Biochemist: A methionine at the very start of the chain marks this site on the target, a putative pterin-4-alpha-carbinolamine dehydratase from Neisseriaceae.

The target reads: MKLTELECRAGAPRLGAVELDDLLDALPEWALDGDAITREYRFADYYRTIAFVNALAWIAHQADHHPDLSVHYNRVVVRFGTHDAGGVTLNDLICAARCDALLEHAA

The starting nanobody reads: QVQLQESGGGLVQAGGSLRLSCAASGNIRHLKLMGWYRQAPGKEREFVAAILSSGVEYYADSVKGRFTISRDNAKNTVYLQMNSLKPEDTAVYYCASYNGKYWGQGTQVTVSS

Folding the sequences together gives this model.
């Protein structure tokens, strides 16, 4: 099964270290950074960077789960974590996978 | 290599129950998330349920409240208890591992009215 086929759930528990390590195999561009996962996306110009951010905002809205973003001229750093759980949950991984899937539809 | 083997399919009357099993063998260290898909004739394969090794369960909306996924980590086996079966549940049911890496051969479930 793929992460993009799962739905985010309220109250998702923090993933154990072994579970998280195994599940990150499907997200090779994402890295664990403290109690969150992060990826940098790069684009040819500002227009494409902002277009990605807008598409990502829709994913976050639908999931009711929002990343921290650092948006620059030609790149965006996306950080998913779950404050209430004190770390990374499956919701963070689901949303990360959905963000990666946006690249398959290159706009 | 991992092999997934489904069992427990069959013919059942509407309102009835079936229990599917999926036994995993081989190099099972990467089987933290496992679950079930189904495919009806002329339809795309659809997600049914998934379970983490920690026991956290996920369900498609169409089966919530009727199906229960469980796992026995000591036996490396995942189960799908299907209650209140409807003709719409008729499909080939596939056991699957995380990220689509391993699939079982499928077991037929047929629900007659």
């Amino acid at each position: 099964m793929k992460l993009t086929e799962l739905e985010c759930r309220a109250g998702a528990p923090r993933l154990g270290a072994v579970e998280l390590d195994d599940l990150l195999d499907a997200l090779p561009e994402w890295a664990l950074d403290g109690d969150a996962i992060t990826r940098e996306y790069r684009f040819a110009d500002y227009y494409r960077t902002i277009a990605f951010v807008n598409a990502l905002a829709w994913i976050a809205h639908q999931a009711d789960h929002h990343p921290d973003l650092s948006v620059h001229y030609n790149r965006v750093v996306v950080r998913f974590g779950t404050h209430d759980a004190g770390g990374v949950t499956l919701n963070d991984l689901i949303c990360a996978a959905r963000c990666d899937a946006l690249l398959e539809h290159a706009a | 290599q991992v092999q997934l083997q489904e069992s427990g399919g069959g013919l059942v009357q509407a309102g009835g129950s079936l229990r599917l099993s999926c036994a995993a063998s081989g190099n099972i260290r990467h089987l933290k998330l496992m679950g079930w898909y189904r495919q009806a004739p002329g339809k795309e394969r659809e997600f049914v349920a998934a379970i983490l090794s920690s026991g956290v369960e996920y369900y498609a909306d169409s089966v919530k409240g009727r199906f229960t996924i469980s796992r026995d980590n000591a036996k490396n086996t995942v189960y799908l208890q299907m209650n209140s079966l409807k003709p719409e549940d008729t499909a080939v049911y596939y056991c699957a591992s995380y990220n689509g890496k391993y699939w079982g051969q499928g077991t037929q479930v047929t629900v007659s009215s």

Structural biologist: All structures and outcomes here are computed predictions, and real binding may differ. Numbering runs sequentially along each chain rather than following an antibody scheme. Each step alters the parent sequence, meaning the best nanobody so far.

Biochemist: In CDR1, Arg29 only grazes target Asp22, and Leu31 has no steady partner. Is binding lost with Arg29 to Gln plus Leu31 to Ala?

Structural biologist: Yes, predicted binding declines. Gln29 still grazes Asp22 and Ala31 finds no partner, while binder His30 stops resting against Asp22. Removing a positive charge or loosening the loop could be responsible.

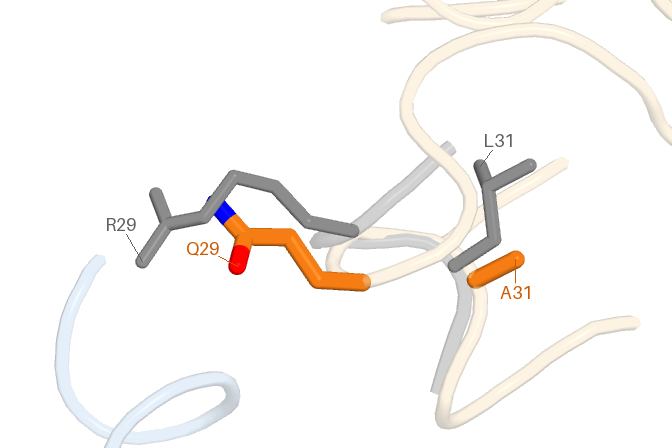
Arg29 to Gln and Leu31 to Ala, with old side chains gray and new ones orange; target residues, blue in other close-ups, are too distant to appear. Only one of the repeated predictions is pictured each time, with dashes for its possible hydrogen bonds; the text counts only contacts that most of the models share.

Biochemist: In CDR2, Leu52 brushes target Leu15, Glu19 and Leu23, and Ser54 hydrogen-bonds to Glu19. Should I expect Leu52 to Arg with Ser54 to Trp to boost binding?

Structural biologist: No, expect a steep decline. The variant cannot be placed reliably, so its contacts are unknown. The larger side chains may crowd this partly greasy surface.

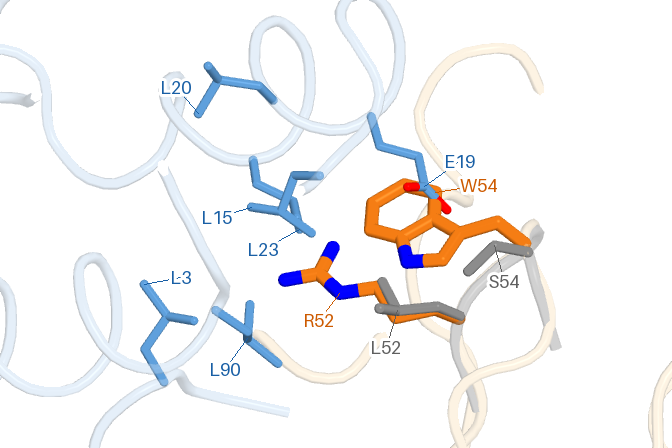
Leu52 to Arg and Ser54 to Trp, overlaid on the parent's pose near target Leu15, Glu19, Leu23 and Leu90.

Biochemist: Ala96 in CDR3 just reaches target Met1. Does Ala96 to Thr lose or gain affinity?

Structural biologist: It gains predicted affinity and becomes the parent sequence. Thr96 lies against Met1 and hydrogen-bonds to its backbone, probably securing the target's terminus. Binder Arg29 also gains salt bridges to target Asp21 and Asp22.

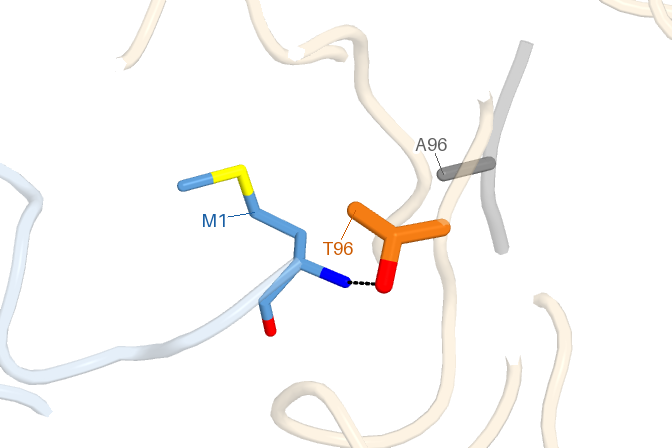
Ala96 to Thr beside target Met1.

Biochemist: Ser53 in CDR2 hydrogen-bonds to target Glu19. Tyr98 in CDR3 hydrogen-bonds to target Asp25 and leans on it and Ala26. Give me a call on Ser53 to Tyr with Tyr98 to Trp: keep, cut, or indifferent?

Structural biologist: Cut; modelled binding worsens. Tyr53 holds Glu19 only through its own backbone, and Trp98 rests on Asp25 and Ala26 without hydrogen bonding. The original hydroxyls may suit these acids better, though neither substitution is isolated.

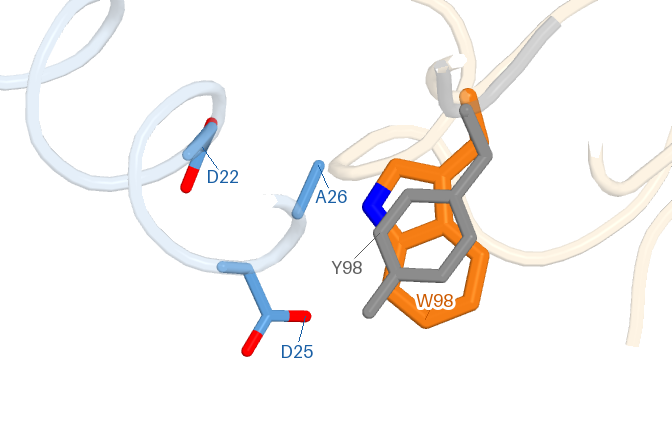
Tyr98 to Trp with target Asp22, Asp25 and Ala26.

Biochemist: Thr96 sits against target Met1 and bonds to its backbone. Is binding lost with Thr96 to Phe?

Structural biologist: Yes, predicted binding falls sharply. Phe96 still touches Met1, but its hydrogen bonds are gone, as is binder Lys32's salt bridge to target Asp22. The ring is probably too bulky here.

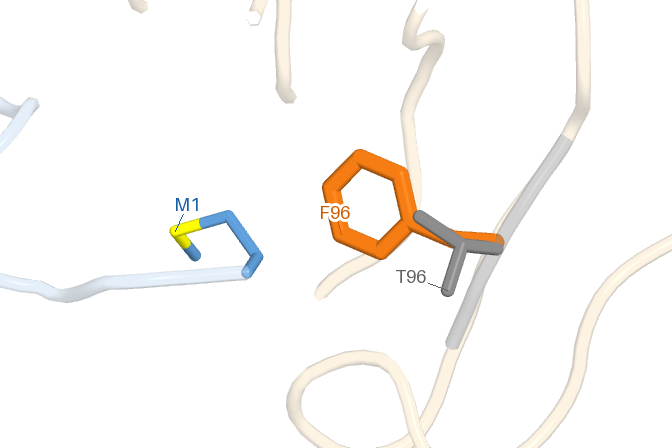
Thr96 to Phe beside target Met1, with the parent overlaid on the new pose.

Biochemist: The backbone of Glu57 in CDR2 bonds to target Arg9, while Asn99 in CDR3 bonds to the backbone of target Met1 and Leu3. Should I expect a boost from Glu57 to Pro with Asn99 to Ser?

Structural biologist: No, expect a large drop. Pro57 preserves the Arg9 bond, but Ser99 merely skims target Asp22. That suggests a lost grip on the terminus, although proline may contribute too.

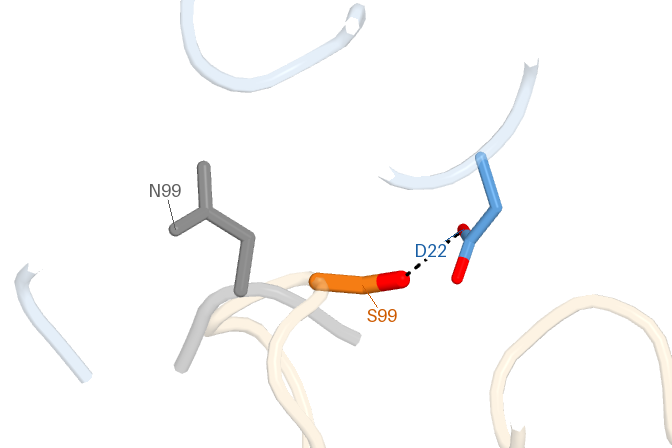
Asn99 to Ser near target Asp22, with the parent overlaid on the new pose.

Biochemist: Leu52 now nestles against target Glu19, Leu23 and Leu90. Does Leu52 to Ile lose or gain affinity?

Structural biologist: Neither, by prediction, so the parent sequence stays. Ile52 retains only Leu90, while binder framework residue Phe47 picks up target Glu5. A similarly sized hydrophobic side chain seems acceptable.

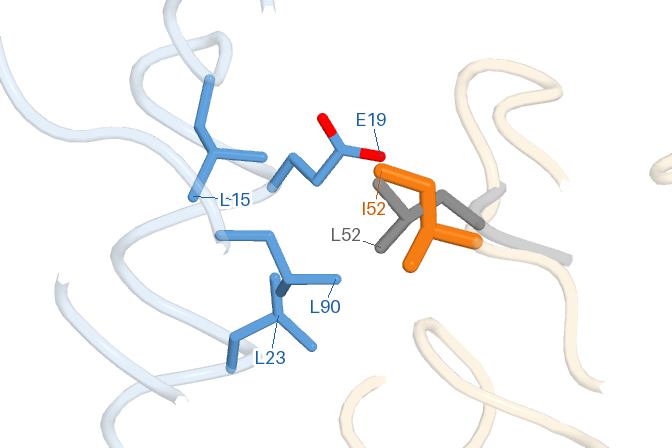
Leu52 to Ile among target Leu15, Glu19, Leu23 and Leu90.

Biochemist: Lys32 in CDR1 forms a salt bridge with target Asp22 and touches Leu23; Ala50 in CDR2 meets target Met1. What is your call on Lys32 to Val with Ala50 to Trp?

Structural biologist: Cut; computed binding is much worse, and no trustworthy arrangement emerges. Valine cannot form a salt bridge, and tryptophan may crowd Met1, but their effects cannot be separated.

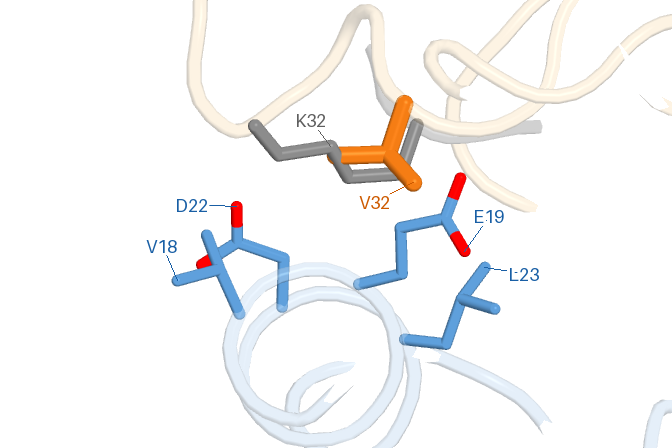
Lys32 to Val with target Val18, Glu19, Asp22 and Leu23.

Biochemist: Arg29 currently pairs with target Asp21 and Asp22. Is binding lost with Arg29 to Ala?

Structural biologist: Yes, a large loss is predicted. Ala29 hardly reaches Asp22, and binder Lys32 loses its bridge to that residue too. A long, positive side chain probably helps hold CDR1 against this acidic helix.

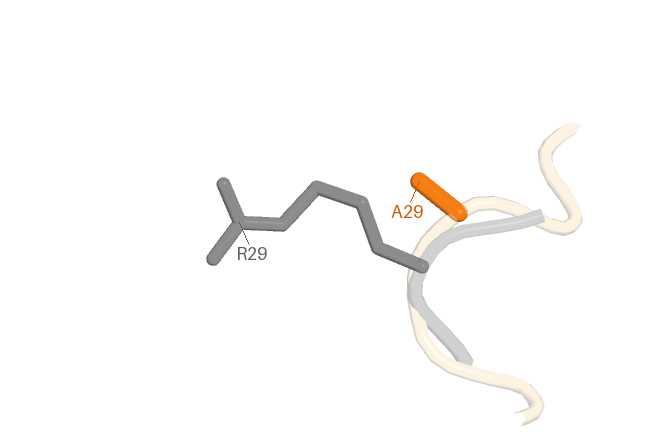
Arg29 to Ala, with the parent overlaid on the new pose and no target residue near enough to draw.

Biochemist: Leu33 in CDR1 contacts target Met1, Leu3 and Leu6, and Thr96 holds Met1's backbone. Should I expect Leu33 to Ile with Thr96 to Lys to help binding?

Structural biologist: No, expect a severe decline, with no dependable placement to inspect. Lysine may be too long beside the terminus, or isoleucine's branching may fit the hydrophobic patch poorly.

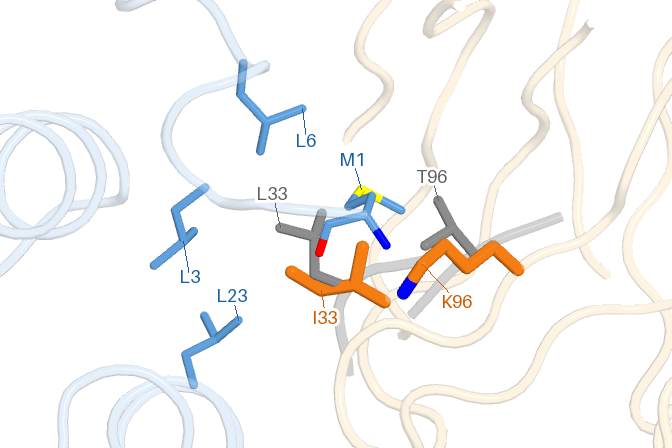
Leu33 to Ile and Thr96 to Lys with target Met1, Leu3, Leu6 and Leu23.

Biochemist: Tyr58 in CDR2 lies against target Arg9 and Leu90, and Ser97 in CDR3 brushes target Met1. Does Tyr58 to Leu with Ser97 to Thr lose or gain affinity?

Structural biologist: It loses a great deal of predicted affinity. Leu58 keeps Leu90 but trades Arg9 for target Leu6, and Thr97 gains a backbone bond to Met1. Losing the ring against Arg9 may matter, as may binder Lys32's vanished salt bridge.

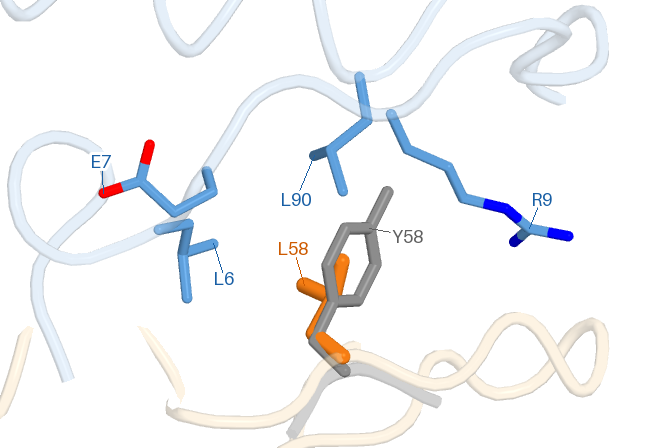
Tyr58 to Leu with target Leu6, Glu7, Arg9 and Leu90.

Biochemist: Gly35, at the end of CDR1, scarcely contacts target Met1. Gly35 to Asp: keep, cut, or indifferent?

Structural biologist: Cut; modelled binding worsens greatly. Asp35 touches Met1 and bonds to its backbone, but the nanobody shifts, and its Arg29 loses its salt bridges even as Lys32 finds new ones. Accommodating a side chain here seems to displace the interface.

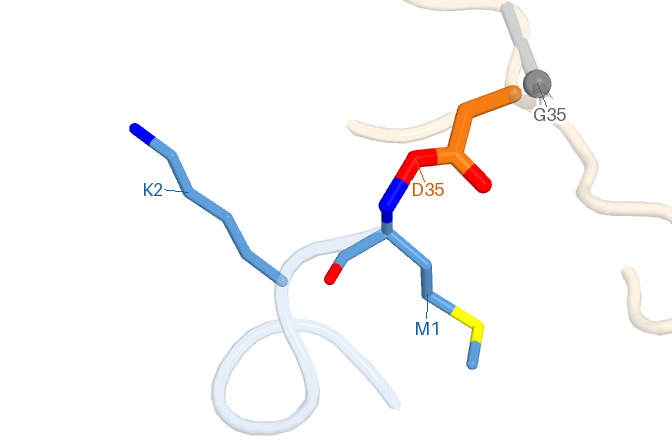
Gly35 to Asp by target Met1 and Lys2, with the parent overlaid on the new pose.

Biochemist: Tyr98 covers target Asp25 and Ala26, hydrogen-bonding to the former. Is binding lost with Tyr98 to Lys?

Structural biologist: Yes, predicted binding drops steeply. Lys98 forms a salt bridge with Asp25, but the ring's packing disappears, and binder Arg29 and Lys32 lose their bridges to target Asp22. A charge pair apparently cannot replace that aromatic surface.

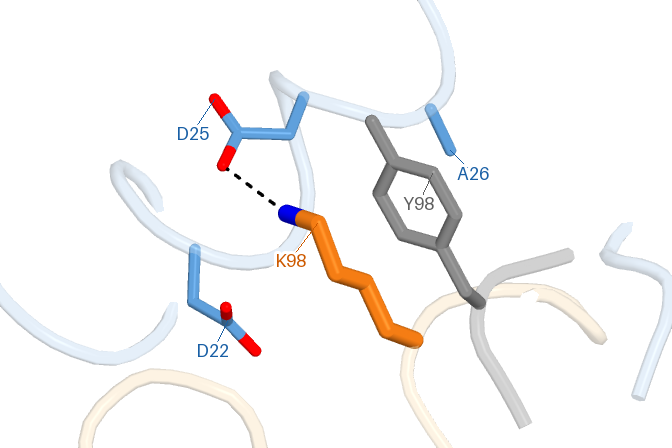
Tyr98 to Lys with target Asp22, Asp25 and Ala26.

Biochemist: Lys32 lies along target Asp22 and Leu23, pairing with the acid. Should I expect Lys32 to Arg to boost binding?

Structural biologist: Yes, a boost is predicted, and this becomes the parent sequence. Arg32 preserves those interactions and also reaches target Glu19. Its broader charged group probably covers the acidic helix better.

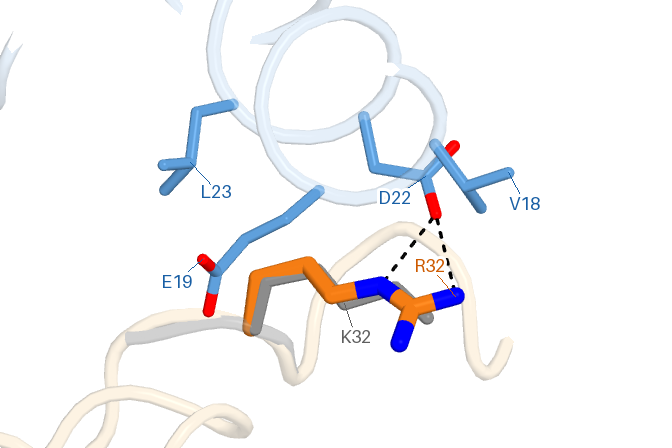
Lys32 to Arg with target Val18, Glu19, Asp22 and Leu23.

Biochemist: Gly35 still only skims target Met1. Does Gly35 to Ser lose or gain affinity?

Structural biologist: It loses heavily in the prediction. Ser35 presses on Met1, while binder Ala50 loses contact with it. Even a small side chain may take space the methionine needs.

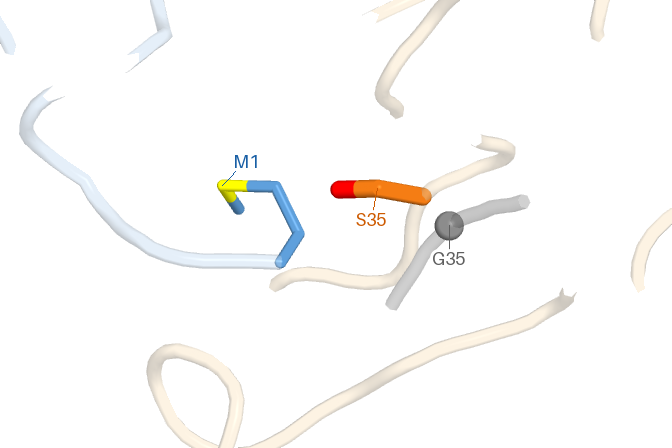
Gly35 to Ser beside target Met1.

Biochemist: Asn99 bonds to the target backbone at Met1 and Leu3, and rests against Leu3. Your call on Asn99 to Thr?

Structural biologist: Cut; expected binding is far weaker. Thr99 touches target Leu3 and Ala26 but makes no hydrogen bonds, and binder Leu33 lets go of target Leu3 and Leu6. Asparagine's shape and amide seem better matched to this stretch of backbone.

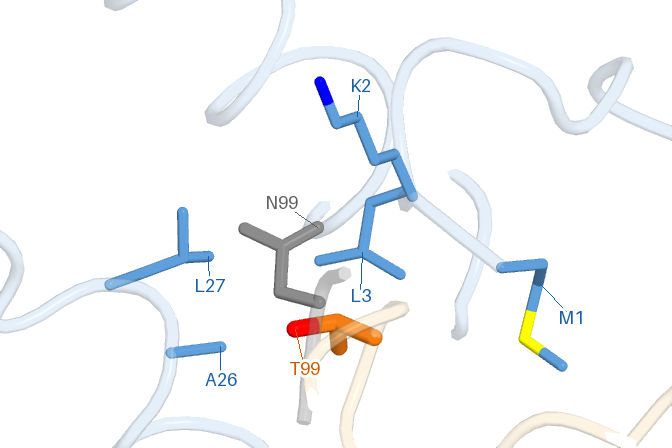
Asn99 to Thr with target Met1, Lys2, Leu3 and Ala26.

Biochemist: Leu52 contacts target Leu23 and Leu90, and Asn99 has those same backbone bonds. Is binding lost with Leu52 to Phe plus Asn99 to Arg?

Structural biologist: Yes, predicted binding falls a long way, and the pose is too uncertain to assign contacts. Both substitutions add bulk, so either might overfill its space.

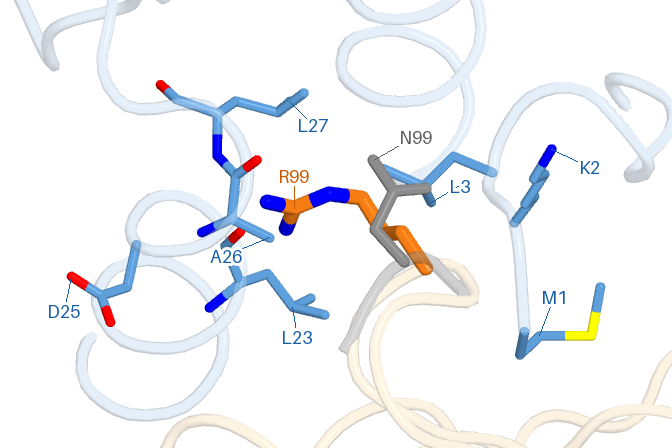
Asn99 to Arg, overlaid on the parent's pose near target Met1, Leu3, Asp25 and Ala26.

Biochemist: In CDR3, Thr96 and Gly100 both hydrogen-bond to the backbone of target Met1. Should I expect a boost from Thr96 to Ala with Gly100 to Asn?

Structural biologist: Yes, a gain is expected, and both enter the parent sequence. Ala96 only brushes Met1, but Asn100 bonds to its backbone and lies against it and target Lys2. Binder Ser97 and Tyr37 regain bonds to the backbone of Met1 and Lys2, respectively. Asparagine may take over threonine's role, though this step does not isolate it.

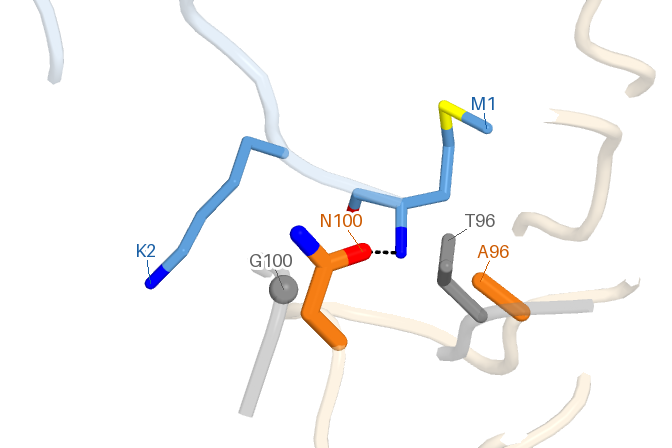
Thr96 to Ala and Gly100 to Asn with target Met1 and Lys2.

Biochemist: Gly35 remains at the fringe of target Met1. Does Gly35 to Val lose or gain affinity?

Structural biologist: A large loss is predicted. Val35 contacts Met1, but binder Ala50 loses Met1 and binder Leu33 loses target Leu6. As with aspartate and serine, crowding is the likely cause.

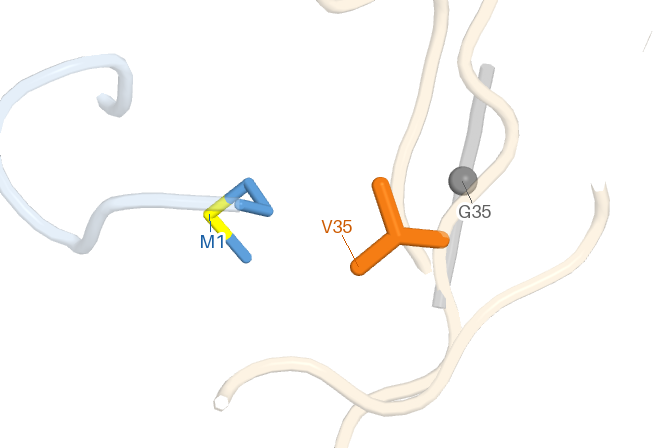
Gly35 to Val beside target Met1.

Biochemist: Which design comes out best overall?

Structural biologist: The one carrying Lys32 to Arg and Gly100 to Asn, with position 96 back at alanine. Its predicted binding is far better than the starting nanobody's, and its interface is modelled with confidence.

It reads: QVQLQESGGGLVQAGGSLRLSCAASGNIRHLRLMGWYRQAPGKEREFVAAILSSGVEYYADSVKGRFTISRDNAKNTVYLQMNSLKPEDTAVYYCASYNNKYWGQGTQVTVSS

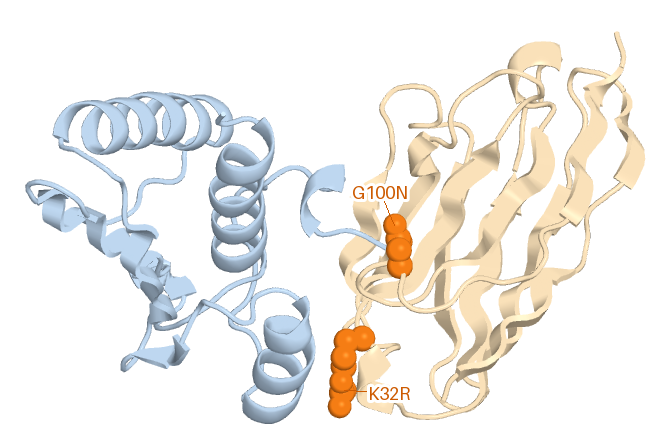
The final complex, with the target pale blue, the nanobody pale orange, and the substituted Arg32 and Asn100 side chains as orange spheres.

Biochemist: So what does this target want from a binder?

Structural biologist: The predictions favor a snug pocket for target Met1, lined by binder Leu33, Tyr37, Phe47 and Ala50, with Gly35 leaving room. Binder Ser97, Asn99 and Asn100 hydrogen-bond to that terminal backbone, and position 96 does best small.

Along the target's acidic helix, they favor arginines at binder positions 29 and 32, Ser53's hydroxyl toward target Glu19, and tyrosine at 98. Leucine or isoleucine suits binder position 52 beside target Leu90, while binder Tyr58 covers target Leu6, Arg9 and Leu90.

They disfavor adding a side chain at 35, bulk at 96, removing the charge at 29, and replacing Tyr98 or Asn99. Enlarging positions 50, 52, 53 or 54 also looks risky, though that evidence comes only from paired substitutions. A new local contact seldom helps predicted binding if it loosens the hold on the terminus or the acidic helix.